Client: The target is a bacterial RNA-binding S4 domain-containing protein: MRQVIVESQEITLEALLKWSGITPTGGQAKRLIQSGMVEVNSIIETRRGRKLVPGDIVHIINTDETIQVVRR

The starting nanobody, numbered sequentially along its chain, is: EVKLVESGGGLVQPGGSLRLSCAASGSSFSLLLMGWYRQTPGKQRDLVADIFPLGSAEYGDSVKGRFTISRDNTKNTVYLQMNSLKPEDTAVYYCYGFDGRGRQYWGQGTQVTVSS

A model of the two together, with the target as the first chain:
């Protein structure tokens, strides 16, 4: 499981996927989310603006990509 | 190393059809995103179409309704059915893949020429 450090109190799901390198662009992140391939805390999330907080776990379905949001 | 191999390009008359194929080799896992970009001389590569493993596809505005992308996940292969071809579709078509881990892969390109 990879950890991604956020400097702010929250980050949107779309921004996290782009920042972490899951997708090369924000538009592709939006489409990945809206197609139902992204889980937040084991629940499919289709809102690209879903706000994530430290401790949230993001998983890309049919991949081994799992990210925990952490704070520093 | 992942290698993308395109096939199916060529010369076709306006109104004609072509089907492009692109197979990914050298990987034990499916690519997250597969698709096609095209490029004319002096311009940047433009999205033609791409598709995620569960079938969600996007098309460039100029090809929507005429082109159909599909993929066979068991063969790691993506297909582009190009119908109602126009001279402005003339370009080098590049297969594109993204592994979801920050790596992008590009094929060598295949020429499509639409001319009388």
């Amino acid at each position: 499981m990879r950890q991604v450090i956020v400097e702010s109190q929250e980050i949107t799901l779309e921004a996290l996927l782009k920042w972490s390198g899951i997708t090369p662009t924000g538009g592709q992140a939006k489409r990945l989310i809206q197609s139902g391939m992204v889980e937040v805390n084991s629940i499919i999330e289709t809102r690209r603006g879903r706000k994530l907080v430290p401790g949230d776990i993001v998983h890309i379905i049919n991949t081994d990509e799992t990210i925990q949001v952490v704070r520093r | 190393e992942v290698k993308l191999v395109e096939s199916g390009g060529g010369l076709v008359q306006p109104g004609g059809s072509l089907r492009l194929s692109c197979a990914a080799s050298g990987s034990s896992f499916s690519l997250l995103l597969m698709g096609w970009y095209r490029q004319t001389p002096g311009k940047q590569r433009d999205l033609v179409a791409d598709i995620f493993p569960l079938g969600s596809a996007e098309y460039g505005d100029s090809v929507k309704g005429r082109f159909t992308i599909s993929r066979d996940n068991t063969k790691n292969t993506v297909y582009l059915q190009m119908n109602s071809l126009k001279p402005e579709d003339t370009a080098v078509y590049y297969c594109y893949g993204f592994d979801g881990r920050g790596r992008q892969y590009w094929g060598q390109g295949t020429q499509v020429t639409v001319s009388s």

Consultant: Every structure and binding effect discussed here comes from computation, not measurement.

Client: What does S56D+Y96R do to the nanobody?

Consultant: It is predicted to weaken binding. These substitutions put an acid in CDR2 and a base in CDR3, but neither the start nor the variant docks reliably, so contacts cannot explain the difference. The start remains the current lead.

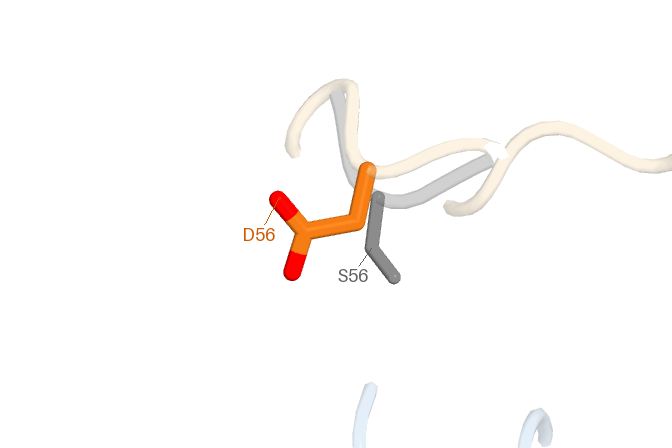
S56D with the old binder laid onto the new pose and no target residue near enough to draw; close-ups show old side chains gray, new ones orange and target residues blue. Only one of the repeated predictions is pictured each time, with dashes for its possible hydrogen bonds; some don't hold up in repeat predictions, and the text doesn't count them.

Client: What about F29S+F52T+G100S?

Consultant: This is predicted to strengthen binding greatly, and all three substitutions carry forward. A credible pose appears, with T52 in CDR2 against target M37 and S100 in CDR3 hydrogen-bonding to target E65. S29 in CDR1 makes no consistent contact. Threonine may fit where phenylalanine is too bulky, and serine supplies a hydroxyl that glycine lacks, but their contributions cannot be separated.

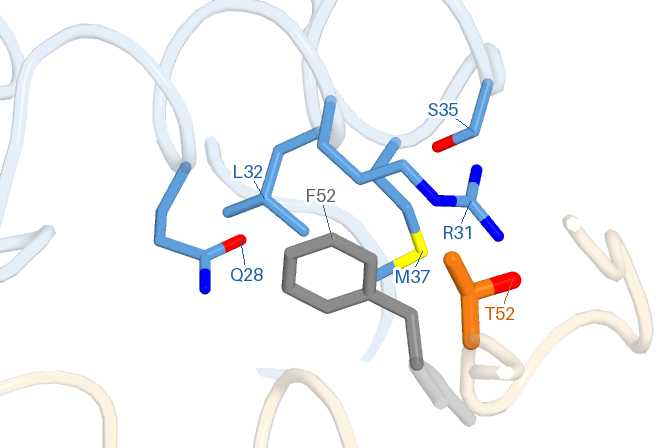
F52T beside target Q28, R31, L32, S35 and M37.

Client: How does P53A+D99N compare with the current lead?

Consultant: The pair is predicted to strengthen binding and is kept. P53 in CDR2 rests on target M37, whereas alanine only grazes it. In CDR3, position 99 brushes target I22 as either aspartate or asparagine. These contacts do not account for the gain.

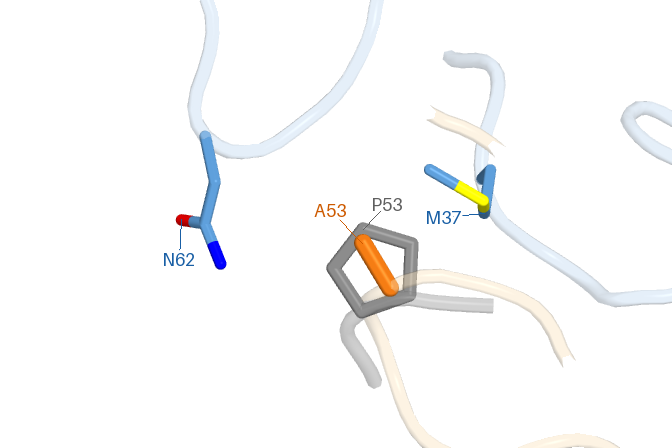
P53A near target M37 and N62.

Client: And Y96F+F98Y+G102W, all in CDR3?

Consultant: Binding is predicted to weaken sharply, with no dependable pose. In the current lead, Y96 hydrogen-bonds to target Q28, F98 lies against target T23, P24, Q28 and L32, and G102 pairs its backbone with target G21 and I22. The variant removes a bonding hydroxyl, adds another in a snug spot and may crowd the backbone pairing.

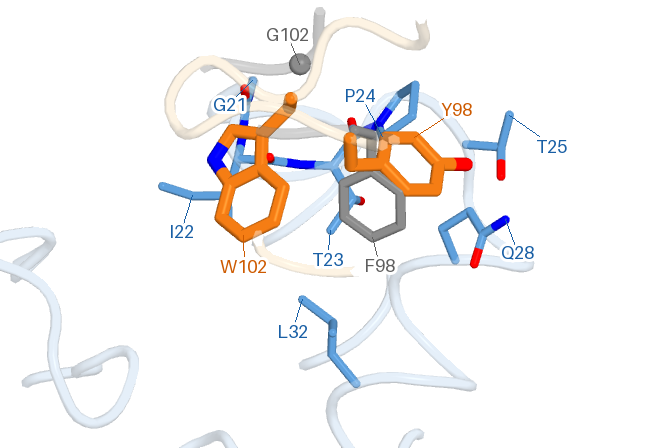
G102W and F98Y laid onto the earlier pose, near target G21, I22, P24, Q28 and L32.

Client: What happens with L32R+Y96L?

Consultant: The variant is predicted to weaken binding greatly and has no reliable placement. The binder's L32, in CDR1, sits against the target's own L32 and I60, a hydrophobic patch probably ill suited to arginine's charge. Leucine at 96 also cannot hydrogen-bond to target Q28.

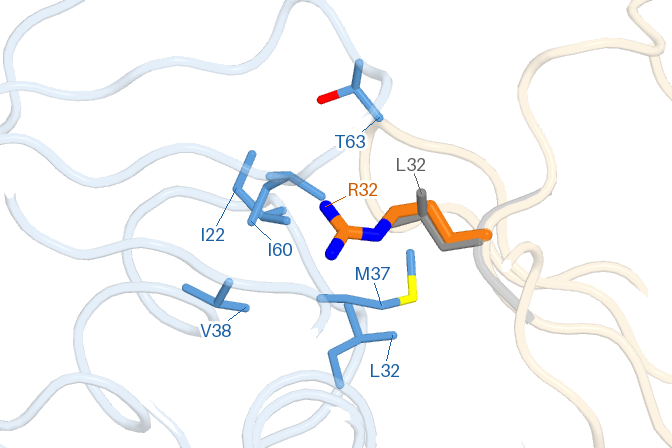
Binder L32R laid onto the earlier pose, near target I22, L32, M37 and I60.

Client: What is the result for D50Y+F98N?

Consultant: A large weakening of binding is predicted, and the pose becomes uncertain. D50 in CDR2 forms a salt bridge with R31 on the target's helix, which neutral tyrosine cannot do. Asparagine at 98 replaces a broad ring with a small polar group, probably covering target P24 and L32 poorly.

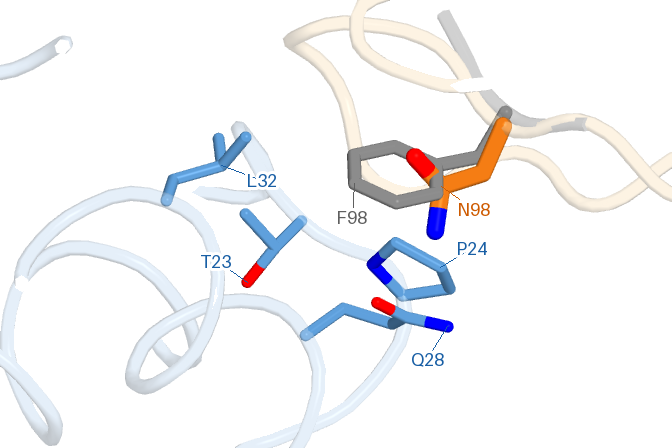
F98N laid onto the earlier pose, near target T23, P24, Q28 and L32.

Client: How does L33H+S56D fare?

Consultant: It is predicted to weaken binding severely, leaving no trustworthy pose. Both positions face target R31: L33 in CDR1 leans on it, and S56 hydrogen-bonds to it, partly through backbone. Aspartate might seem a natural partner for arginine, but it may disturb that geometry, or histidine may replace leucine's nonpolar surface badly.

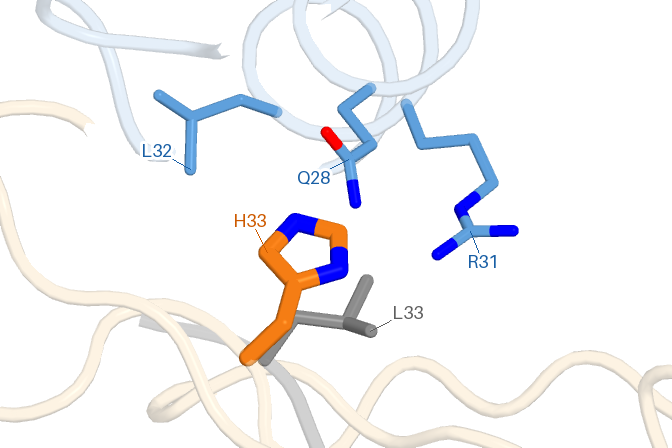
L33H beside target Q28, R31 and L32.

Client: What about L32F+R101Y?

Consultant: This is predicted to weaken binding considerably, and the nanobody no longer docks convincingly. Phenylalanine keeps binder position 32 hydrophobic but may be too large against target L32 and I60. Tyrosine in CDR3 gives up the salt bridge from R101 to target E65. Either substitution could be responsible.

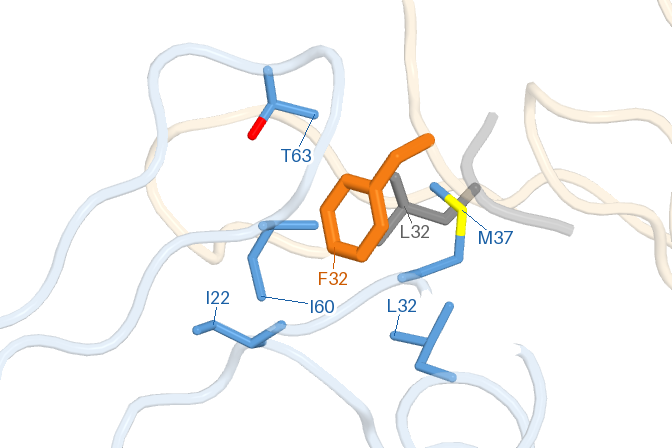
Binder L32F near target I22, L32, M37 and I60.

Client: And L33I+S56V+F98I?

Consultant: These are predicted to weaken binding greatly, although a pose survives. I33 reaches target Q28 and L32 as well as R31, while I98 loses phenylalanine's contact with target L32. V56 gives up serine's hydrogen bonds to target R31 and, along with T52, touches target S35. The hydrogen bonds from Y96 to target Q28 and S100 to target E65 also vanish. Extra packing apparently does not make up for the lost polar pairings.

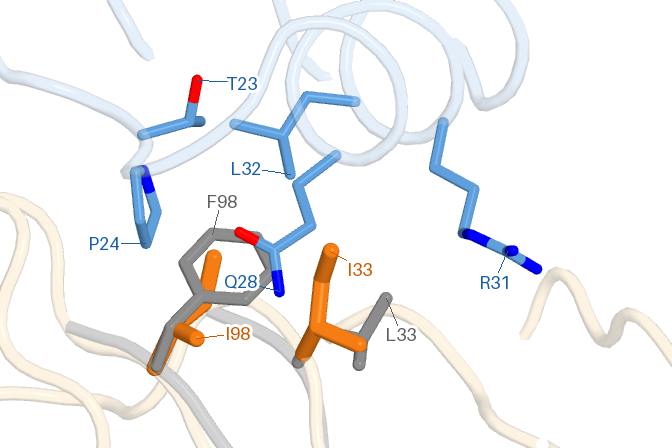
F98I and L33I near target T23, P24, Q28, R31 and L32.

Client: What does D50R+Q104W do?

Consultant: Predicted binding weakens drastically, with no settled pose. Arginine at 50 replaces the acidic partner of target R31 with a like charge, which probably repels it. Q104 in CDR3 rests on target P24, and although tryptophan can stack on proline, it may lack room here.

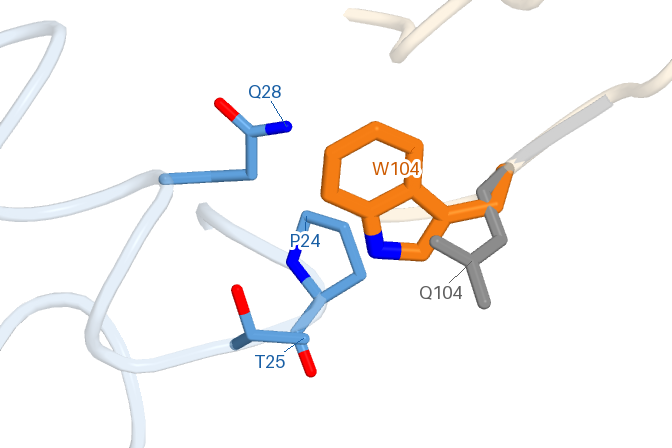
Q104W laid onto the earlier pose, near target P24, T25 and Q28.

Client: How about L32F+Q104I?

Consultant: The pair is predicted to weaken binding markedly and gives no reliable pose. Branched isoleucine replaces the flexible glutamine against target P24. Phenylalanine at binder position 32 has now fared badly with different partners, which suggests a size limit near target L32 and I60 without proving one.

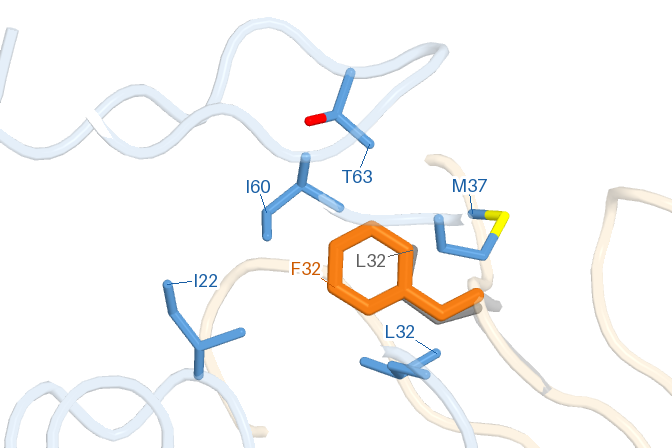
Binder L32F beside target L32, M37, I60 and T63.

Client: What comes of T52S+F98S?

Consultant: Much weaker binding is predicted, and the docking is uncertain. Both substitutions remove nonpolar surface: T52 loses its methyl group next to target M37, and F98 loses the ring spanning target T23, P24, Q28 and L32. Serine probably leaves gaps.

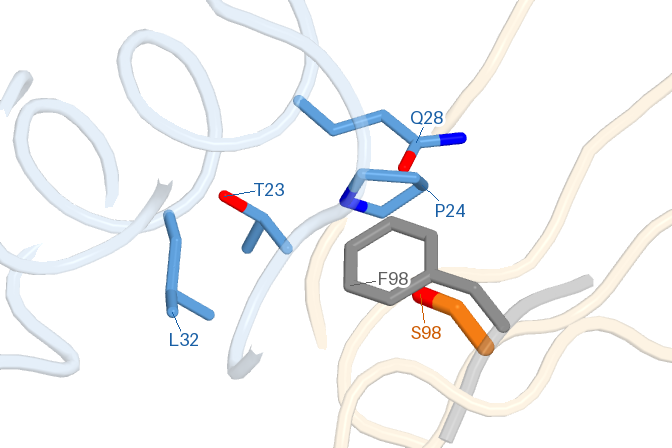
F98S near target T23, P24, Q28 and L32.

Client: And L32T+D50P+S100K?

Consultant: This variant is predicted to weaken binding greatly, without a credible pose. Threonine offers less hydrophobic surface to target L32 and I60, and proline removes the salt bridge to target R31 while constraining the backbone. Lysine could in principle pair with target E65, but is far longer than the serine that bonds there.

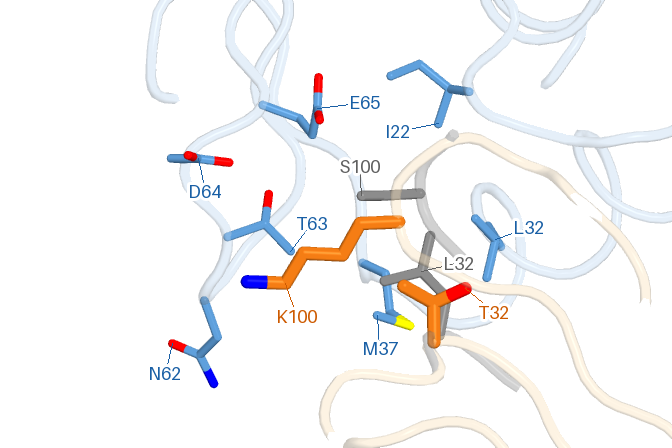
Binder L32T and S100K laid onto the earlier pose, near target L32, I60 and E65.

Client: What about Y96F+R101K?

Consultant: It is predicted to weaken binding substantially, though the nanobody stays docked. K101 retains the salt bridge to target E65 and also packs against it. F96 loses the hydrogen bond to target Q28 and hardly reaches that residue. The missing hydroxyl is the likelier cause, although it is not tested alone.

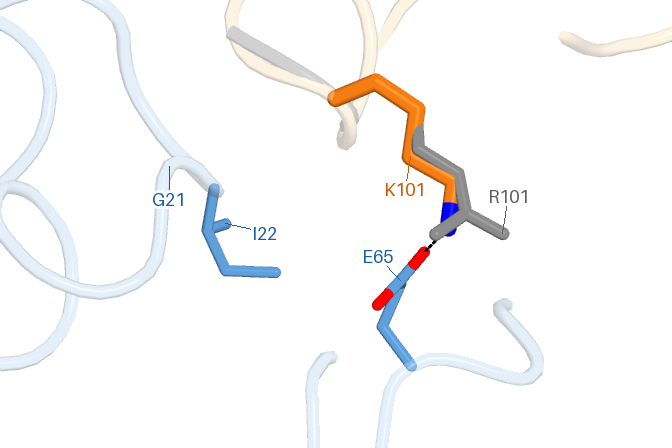
R101K near target G21, I22 and E65.

Client: How does T52Q+Y96S compare?

Consultant: Binding is predicted to weaken steeply, and no clear pose remains. Glutamine is longer and more polar than the threonine against target M37. Serine keeps a hydroxyl at 96, but probably cannot reach target Q28 as tyrosine does.

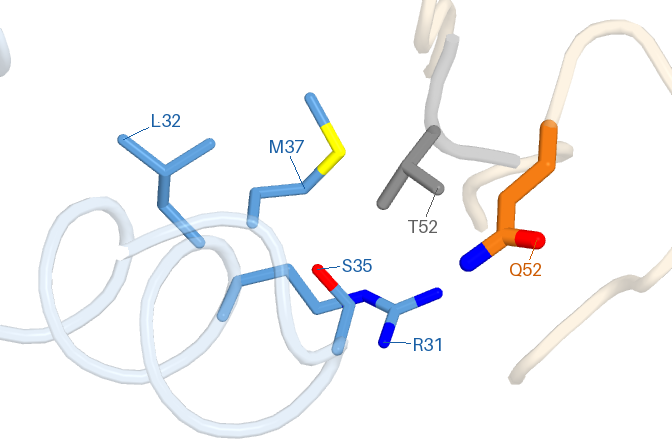
T52Q beside target R31, L32, S35 and M37.

Client: What happens with L54F+Y96L?

Consultant: The pair is predicted to weaken binding greatly, with an unreliable pose. L54 in CDR2 nestles against target M37 and I61, where a rigid ring may fit less well. However, Y96L also removes the hydrogen bond to target Q28, so the fault need not lie at 54.

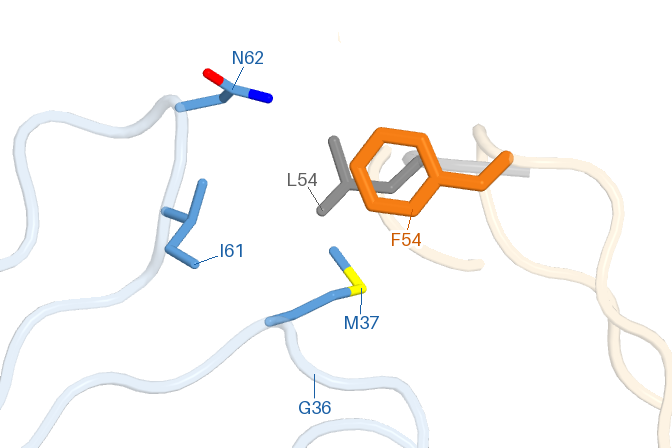
L54F near target G36, M37, I61 and N62.

Client: And T52S+L54Y+Y96Q?

Consultant: A large loss of binding strength is predicted, again without convincing docking. Trimming T52 and enlarging L54 reshapes the surface that meets target M37 and I61. Glutamine at 96 can hydrogen-bond, but may lack tyrosine's reach and rigidity for meeting target Q28.

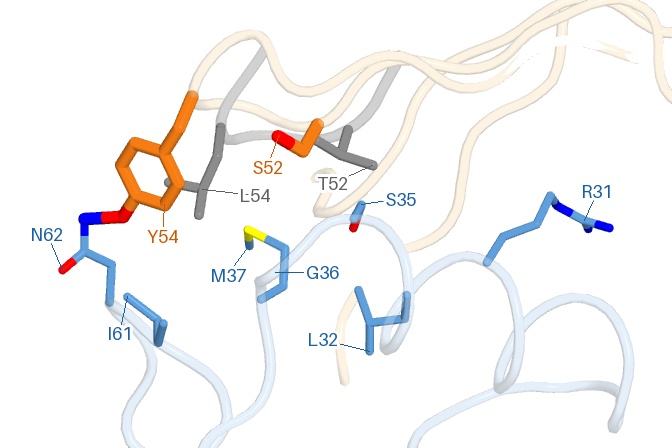
L54Y and T52S near target S35, G36, M37, I61 and N62.

Client: What does R101D+Q104E do?

Consultant: It is predicted to strengthen binding and becomes the current lead. D101 gives up the salt bridge to target E65 and only skims target G21 and I22, while E104 stays against target P24. Elsewhere, S100 gains a backbone hydrogen bond to target R2 and contact with target I22, and Y96 now also packs against target Q28. Binder L32 loses target I60, and F98 loses target T23. A small resettling of CDR3 may explain the gain, but neither substitution can be credited alone.

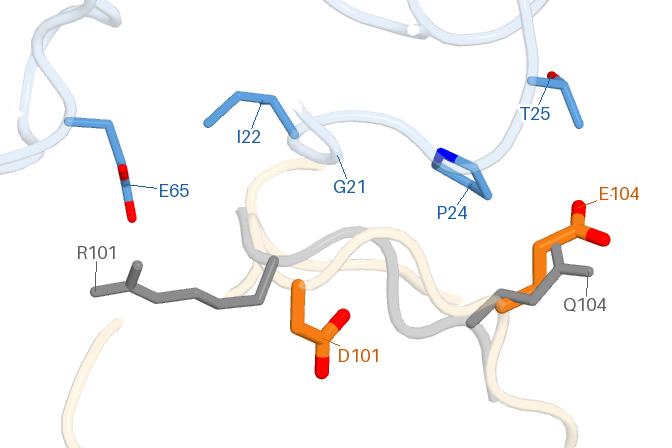
R101D and Q104E near target G21, I22, P24, T25 and E65.

Client: Which design is best overall?

Consultant: That variant, carrying F29S+F52T+P53A+D99N+G100S+R101D+Q104E. It has a confidently modelled interface and is predicted to bind far more strongly than the start. Its sequence is: EVKLVESGGGLVQPGGSLRLSCAASGSSSSLLLMGWYRQTPGKQRDLVADITALGSAEYGDSVKGRFTISRDNTKNTVYLQMNSLKPEDTAVYYCYGFNSDGREYWGQGTQVTVSS

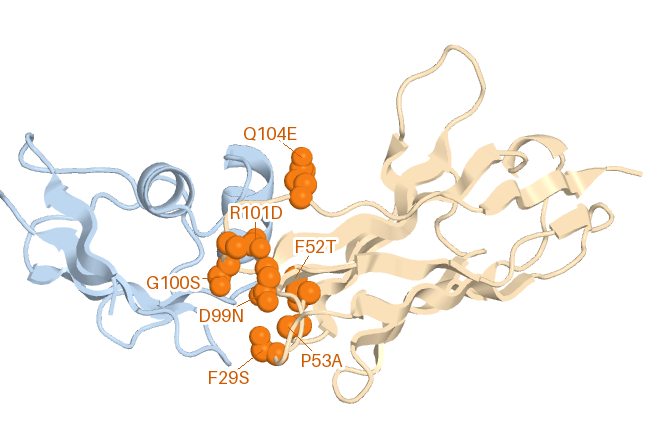
The whole final complex, with the target pale blue, the binder pale orange and side chains that differ from the start as orange spheres.

Client: What does this target want from a binder?

Consultant: The predictions favor precise polar partners for its helix. Target R31 takes salt bridges from binder D50 and E58, hydrogen bonds from S56 and packing from L33. Target Q28 suits a tyrosine at 96; every variant replacing it fares worse, though always alongside other substitutions.

For the nonpolar surface, they favor leucine at binder position 32 against target L32, phenylalanine at 98 across target P24, Q28 and L32, and compact T52 with L54 around target M37. In CDR3, they favor small residues: S100 bonding to target E65 and R2, and G102 pairing its backbone with target G21 and I22. The salt bridge from 101 appears dispensable, since the best design has acids at 101 and 104.

Because substitutions come in groups, the cautions are inferences. The predictions argue against losing the acid at 50 or the hydroxyls at 56 and 96, shrinking F98, putting a charge at 32, or placing large rings at 32, 52, 54, 102 or 104.